# Fitting a nanobody to a mixed surface on a Maricaulales serine kinase

The site on this serine kinase from Maricaulales poses a problem of mixed chemistry. Its helices display methionine, leucine and isoleucine, while arginines and acidic residues lie close by. A binder has to cover the greasy surface without stranding a charged group away from water or a partner.

The target sequence, which may be one domain of the protein: MTKVARKVTICNARGLHARAAAKFVELAQGFDATIHVSRDGETVNADSIMELLMLAAAKGSVIGIESEGPDAERAADSLTELVEARFHEDE

The starting binder, a nanobody of 124 residues: QVQLVESGGGMVQPGGSLRLSCAASGFISDDDLMAWVRRAPGKGPEWVSTIIWDDGKTYYADSVKGRFTISRDNAKNTLYLQMNSLKPEDTALYYCARTSGDYPGRGWNFLPYWGQGTQVTVSS

The two are predicted to dock like this:
């Protein structure tokens, strides 16, 4: 079973707020992979919008994305790209 | 001034239904979400369901999927929770809660506004 880890810095102004977390969860659910997100030693399930929001990852926060399963690499790459694209927000 | 007032709780037999309401005062931003959180006797808070205020996207805890439906009425500034097929383990004090866009807090602090709760009791 493939396991992939990435680190990425939150770069949108609002950080991992309600809309951003929703986009993250929706994208993550599209892959055949188990995905976890970490910040400052706390790890949460990417299936849960609530757990993501509880991380309170503001702009400048470094998050870890761990992905395991048949789609592990594509999921990690796609989620990293979403974060780096500021969750498609203008700022 | 934000105020949240829950109602609709009560006693019901297993398999029954209840509909909770949460009347919100004050402005709810498109960037906000509202949530139902429950607290069973002797237990900590457990997230139940969330709705994104802007587009109405909904999310549910695994324990309630298929049985509970969260919804909102923007004109009345009111959040609802339709609870069907109720089980004894659904017994809890149910709170309505919402975000504030300016105060992202870790853990439960990301929801700074809470109502007083409405009791739901499911027993034979």
């Amino acid at each position: 079973m493939t396991k992939v880890a990435r680190k990425v810095t939150i770069c949108n102004a609002r950080g991992l707020h309600a809309r951003a977390a929703a986009k993250f969860v929706e994208l993550a659910q599209g892959f055949d992979a188990t995905i976890h997100v970490s910040r400052d030693g706390e790890t949460v399930n990417a299936d849960s919008i609530m757990e993501l929001l509880m991380l309170a990852a503001a702009k400048g926060s470094v998050i870890g994305i761990e992905s395991e399963g048949p789609d592990a690499e594509r999921a990690a790459d796609s989620l990293t790209e979403l974060v780096e694209a500021r969750f498609h927000e203008d700022e | 001034q934000v105020q949240l007032v829950e109602s609709g709780g009560g006693m019901v037999q297993p398999g029954g239904s209840l509909r909770l309401s949460c009347a919100a005062s004050g402005f709810i931003s498109d960037d906000d979400l509202m949530a139902w959180v429950r607290r069973a006797p002797g237990k900590g808070p457990e997230w139940v369901s969330t709705i994104i205020w802007d587009d109405g996207k909904t999310y549910y805890a695994d324990s309630v999927k298929g049985r509970f439906t969260i919804s909102r009425d923007n004109a009345k500034n009111t959040l609802y929770l339709q609870m069907n097929s109720l089980k004894p383990e659904d017994t809890a004090l149910y709170y309505c809660a919402r975000t504030s866009g300016d105060y992202p807090g870790r853990g439960w602090n990301f929801l700074p506004y809470w109502g007083q709760g409405t009791q739901v009791t499911v027993s034979s």

Every structure and every effect on binding described here comes from computation, not experiment. Residues are numbered sequentially along each chain, not by an antibody scheme. Each round compares a variant with the parent, the best design up to that point.

## 1. D54L and G107R

In the binder's CDR2, D54 lies against target R19 and forms a salt bridge with it. In CDR3, G107 shares a backbone-to-backbone hydrogen bond with target M54. The double variant is predicted to be a far worse binder than the parent and is dropped.

The variant cannot be placed reliably on the target. Leucine cannot form a salt bridge, and arginine may crowd the close backbone approach that glycine allows, but the two effects cannot be separated.

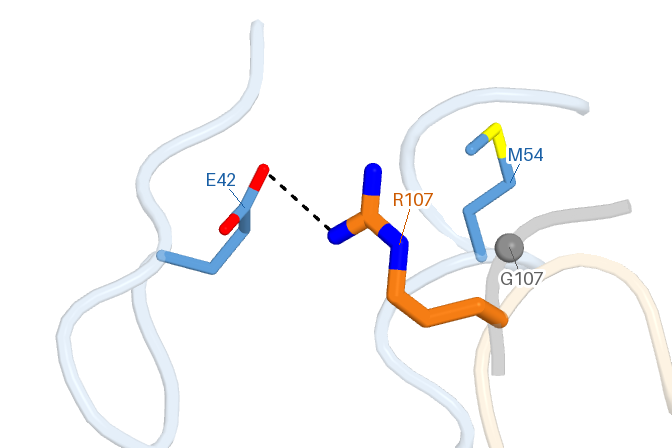
G107R is shown with target E42 and M54, with the old residue in gray, the new one in orange and the target's residues in blue. Dashes in these pictures mark polar contacts in a single prediction; the text follows the consensus of the predictions, so the two can differ.

## 2. L33Q

Binder L33, in CDR1, rests against target A18. With glutamine here, predicted binding goes down, so the parent stays.

No dependable arrangement of the complex emerges. Alanine's methyl group offers an amide no hydrogen bond, so glutamine probably gives up water for little return.

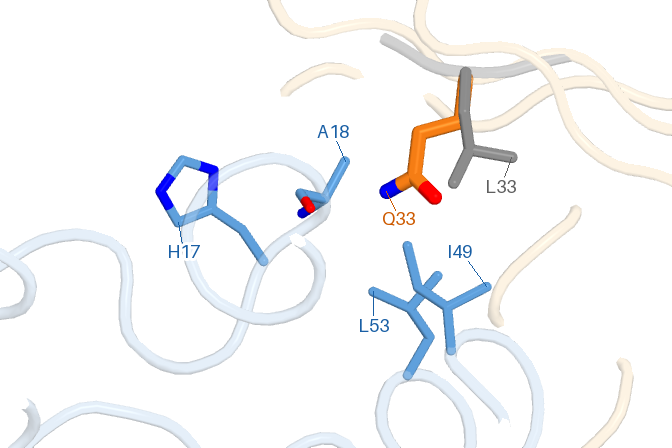
L33Q is laid onto the parent's pose beside target H17, A18, I49 and L53.

## 3. W108R

The indole of binder W108, in CDR3, lies against target M54. In this binder, W108R reduces modelled binding and is not kept.

Arginine finds no lasting partner. Binder G107 loses its hydrogen bond, and binder R106 parts from target R39 and D40. New contacts form from binder T50, G101 and P104 to target M50, R14 and L16, respectively, but apparently do not compensate. Tryptophan may help hold the surrounding loop in place.

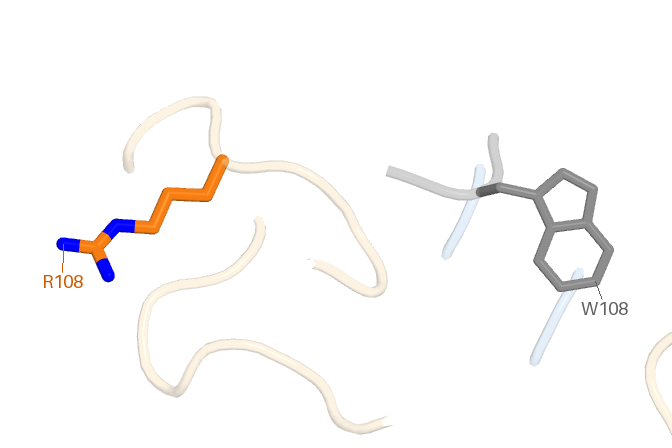
W108R is shown with the parent laid onto the new pose and no target residue near enough to draw.

## 4. W108L

The same tryptophan over target M54 now becomes leucine. The variant is computed to bind far more weakly than the parent, and W108 stays.

Its position on the target is uncertain. Hydrophobicity alone seems insufficient here, which suggests a need for the broad, flat ring. The contacts do not explain why leucine fares worse than arginine.

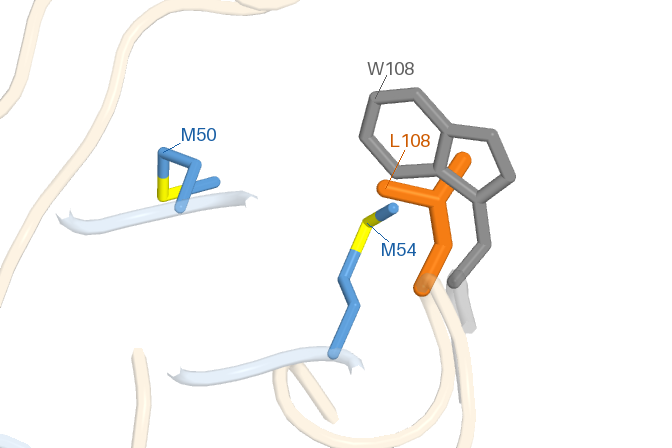
W108L is shown with target M50 and M54.

## 5. F110L

Binder F110, in CDR3, sits among target M50, L53 and M54. With F110L, predicted binding stays about where it was, and the parent is retained.

Leucine still meets M50 and L53 but no longer M54. A smaller nonpolar side chain can apparently do most of this job.

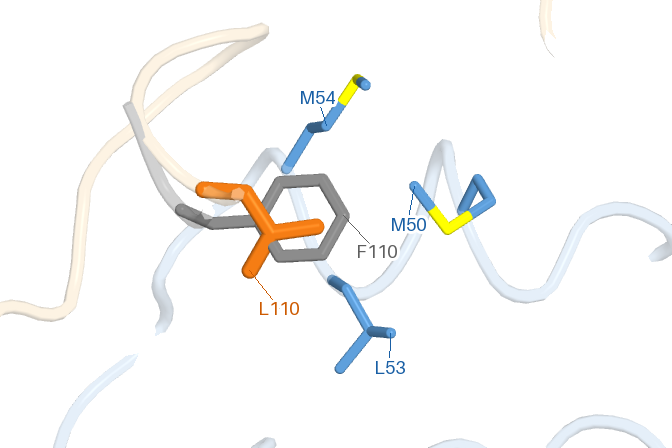
F110L is shown with target M50, L53 and M54.

## 6. I52L and D102N

Binder I52, in CDR2, grazes target A18 and I49, while D102, in CDR3, has no consistent target contact. Together the mutations boost predicted binding, and both enter the parent.

L52 lightly brushes target A18, R19, A22 and I49, and N102 remains unengaged. Target R19 gains a salt bridge with binder D55, while losing its bridge to binder D31 and its close packing with D54. This rearrangement may account for the gain, but neither mutation can be credited alone.

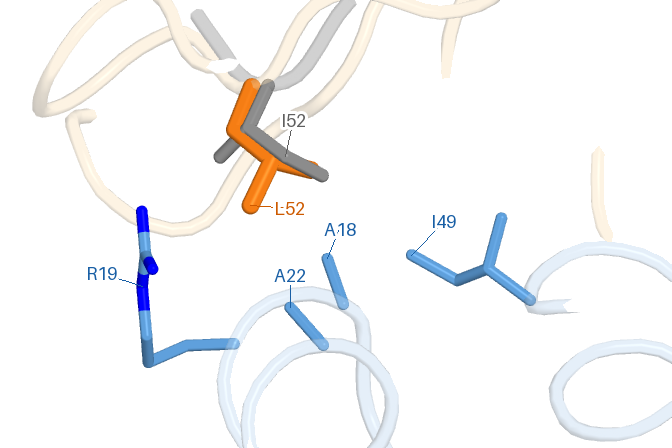
I52L is shown with target A18, R19, A22 and I49.

## 7. L33V

Binder L33, still against target A18, is shortened to valine. The variant is expected to be about as good a binder as the parent, which keeps its leucine.

Valine only just reaches A18, and binder T50 now meets target M50. Compared with glutamine in round 2, this suggests that nonpolar character matters more here than a snug fit.

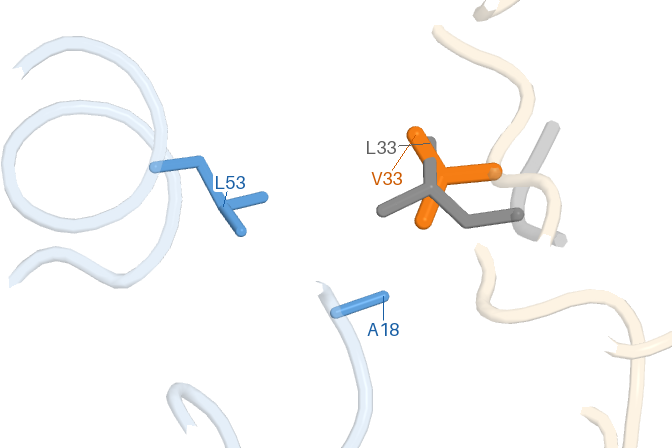
L33V is shown with target A18 and L53.

## 8. I28T

Binder I28 lies in CDR1 and makes no sustained contact with the target. With threonine, computed binding essentially stays put, and the mutation is not carried forward.

T28 does not engage the target either, which probably explains the indifference. Belonging to a CDR does not necessarily put a residue in the interface.

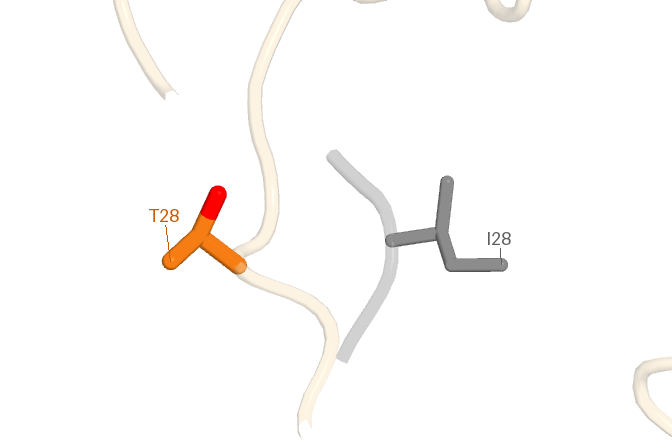
I28T is shown with the parent laid onto the new pose and no target residue within drawing range.

## 9. P104M

Binder P104, in CDR3, makes only glancing contact with target A56. P104M strengthens modelled binding and becomes part of the parent.

Methionine settles against target L16, A56, A57 and A58, although binder K57 loses its packing against target E26. The long, flexible side chain likely covers loop surface that proline's compact ring cannot reach.

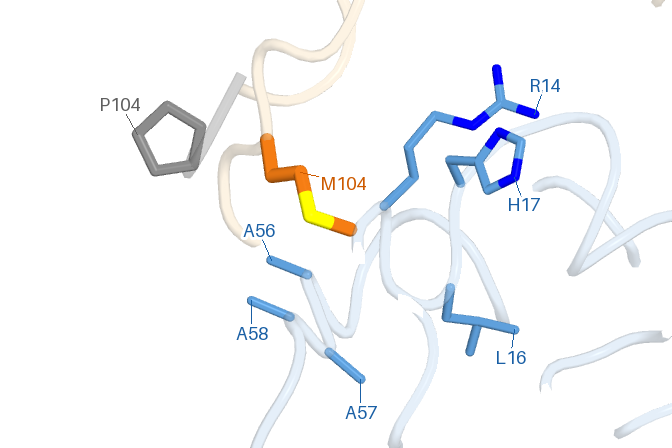
P104M is shown with target R14, L16, H17, A56, A57 and A58.

## 10. R106Q

Binder R106, in CDR3, leans on target D40 and forms a salt bridge with it, but also lies near the positive charge of target R39. The R106Q variant is predicted to bind about as well as the parent, so arginine remains.

Glutamine merely skims target R39, M54, L55 and A56. Removing an attraction and a repulsion together plausibly leaves the balance unchanged.

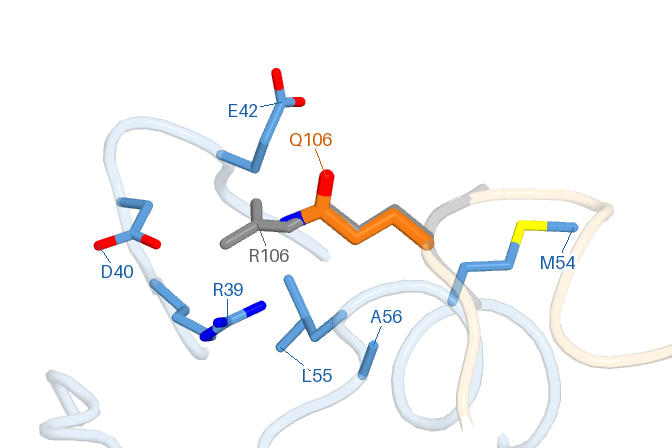
R106Q is shown with target R39, D40, E42, M54, L55 and A56.

## 11. L33R and Y59H

Binder L33 contacts target A18, while Y59, in CDR2, rests on target I49 and hydrogen-bonds to E26. With both replaced, predicted binding falls steeply, and the parent stands.

The modelled complex is too uncertain to give contacts. Arginine would bring charge to a nonpolar spot, and histidine may be too short to serve both of tyrosine's partners. Either or both could be responsible.

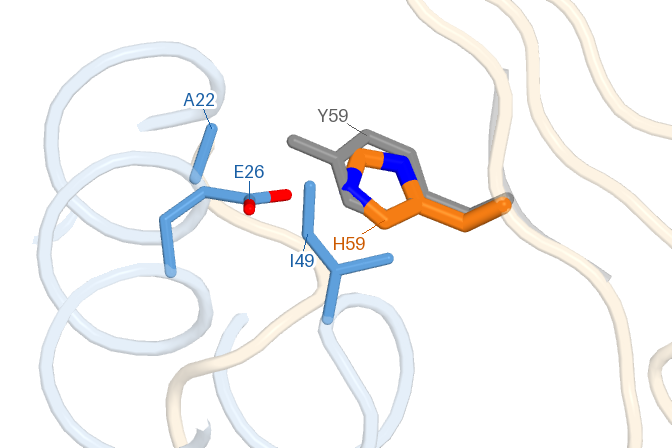
Y59H is laid onto the parent's pose beside target A22, E26 and I49.

## 12. M104F

Binder M104 covers target L16 and A56 through A58. In this binder, M104F does not appreciably alter computed binding, and methionine stays.

Phenylalanine keeps those partners and adds target R14, G15 and H17. Either large hydrophobic side chain seems adequate, and touching more residues need not improve a design.

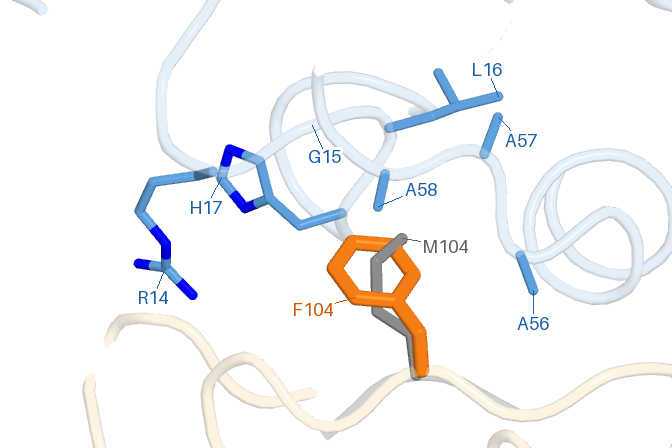
M104F is shown with target R14 through H17 and A56 through A58.

## 13. M104P and W108R

Binder M104, against target L16 and A56 through A58, returns to proline, and W108, now against target M50 and M54, becomes arginine. The variant is modelled as a much poorer binder than the parent and is set aside.

P104 contacts target H17, and R108 has no stable partner. The hydrogen bond of binder G107 disappears again, while binder K57 regains its packing against target E26. Rounds 3 and 9 suggest that both mutations contribute to the loss.

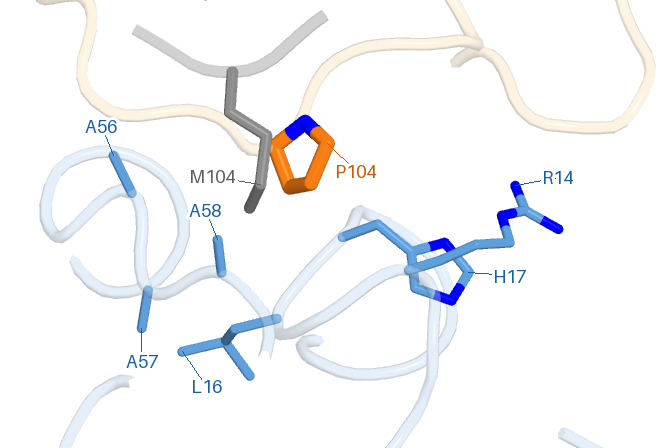
M104P is shown with target R14, L16, H17, A56, A57 and A58.

## 14. L33T and D54N

Binder L33 sits against target A18, and binder D54 pairs with the charge of target R19. With these two mutations, expected binding goes down, and neither is kept.

Threonine scarcely reaches A18, and asparagine lies against R19 without a salt bridge. Since the similarly sized valine is tolerated at position 33, added polarity there or the lost charge at 54 is a likelier cause than size.

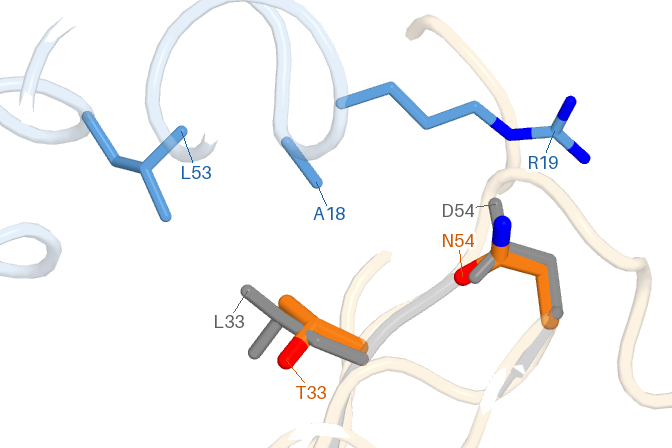
L33T and D54N are shown with target A18, R19 and L53.

## 15. L33R and F110L

This round changes binder L33, next to target A18, and F110, among target M50, L53 and M54. The pair sharply reduces predicted binding, leaving the parent in place.

No trustworthy placement is found. F110L alone is tolerated in an earlier parent, so suspicion falls on L33R, which would put a bulky positive group near target A18 and R19. That mutation is not tested alone, however.

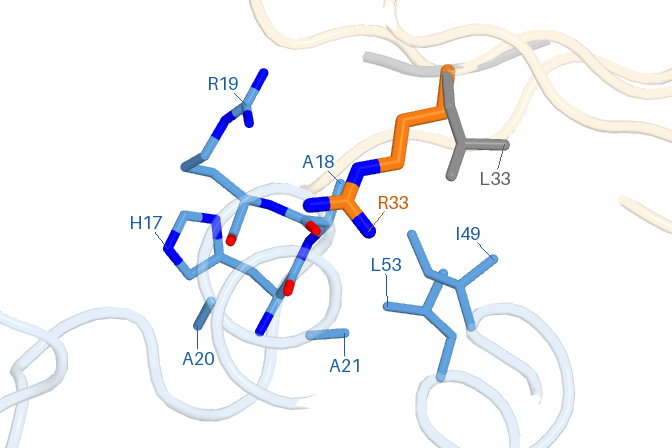
L33R is laid onto the parent's pose beside target H17 through A21, I49 and L53.

## 16. G105H

Binder G105, in CDR3, lightly touches target L53, M54 and A56. The G105H variant is predicted to be a better binder than the parent and replaces it.

Histidine itself only brushes M54 and A56. Elsewhere, binder D31 gains a hydrogen bond to target H17, binder Y103 settles against that same residue, and framework W47 reaches target I49. The benefit may be indirect, with a less flexible residue favoring a loop shape that seats the binder better.

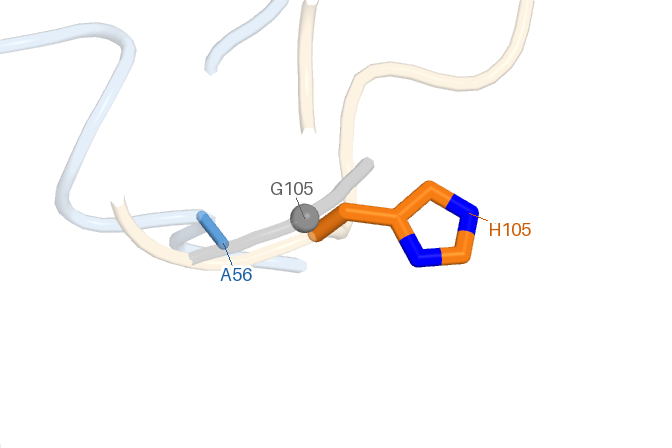
G105H is shown with target A56.

## What this target wants from a binder

The best design carries I52L, D102N, P104M and G105H. It is predicted to bind far better than the start, and its interface is modelled with confidence.

Its sequence: QVQLVESGGGMVQPGGSLRLSCAASGFISDDDLMAWVRRAPGKGPEWVSTILWDDGKTYYADSVKGRFTISRDNAKNTLYLQMNSLKPEDTALYYCARTSGNYMHRGWNFLPYWGQGTQVTVSS

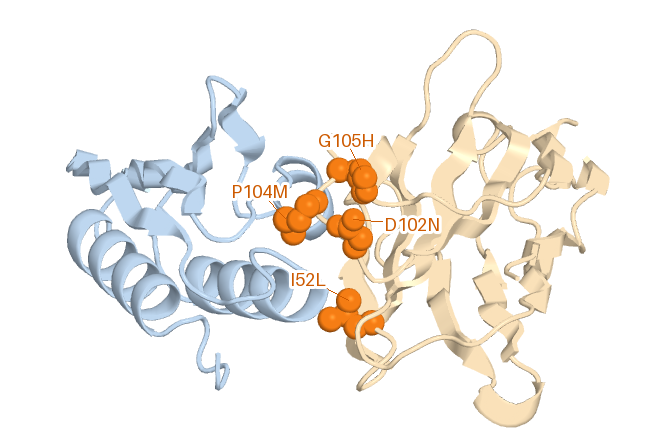
The final complex is shown with the target in pale blue, the binder in pale orange and the side chains that differ from the start as orange spheres.

The predictions favor nonpolar cover over target I49, M50, L53 and M54, supplied by binder W47, Y59, Y103, W108 and F110. Position 108 does best with tryptophan, whereas 110 also accepts leucine. Position 104 favors a large hydrophobic residue, methionine or phenylalanine, against target A56 through A58. Histidine is preferred to glycine at 105, and G107 provides a backbone hydrogen bond to target M54.

Around this core, the favored design matches charges. Binder D31 pairs with target R14, binder D54 and D55 with target R19, and binder K57 with target E26, which also hydrogen-bonds to binder Y59. Position 106, facing both positive and negative charge, takes arginine or glutamine about equally well.

The predictions argue against arginine or leucine at 108, proline at 104, and polar or charged residues at 33, where leucine or valine serves. They also suggest caution in replacing binder D54, Y59 or G107, although those positions are only ever changed alongside another mutation.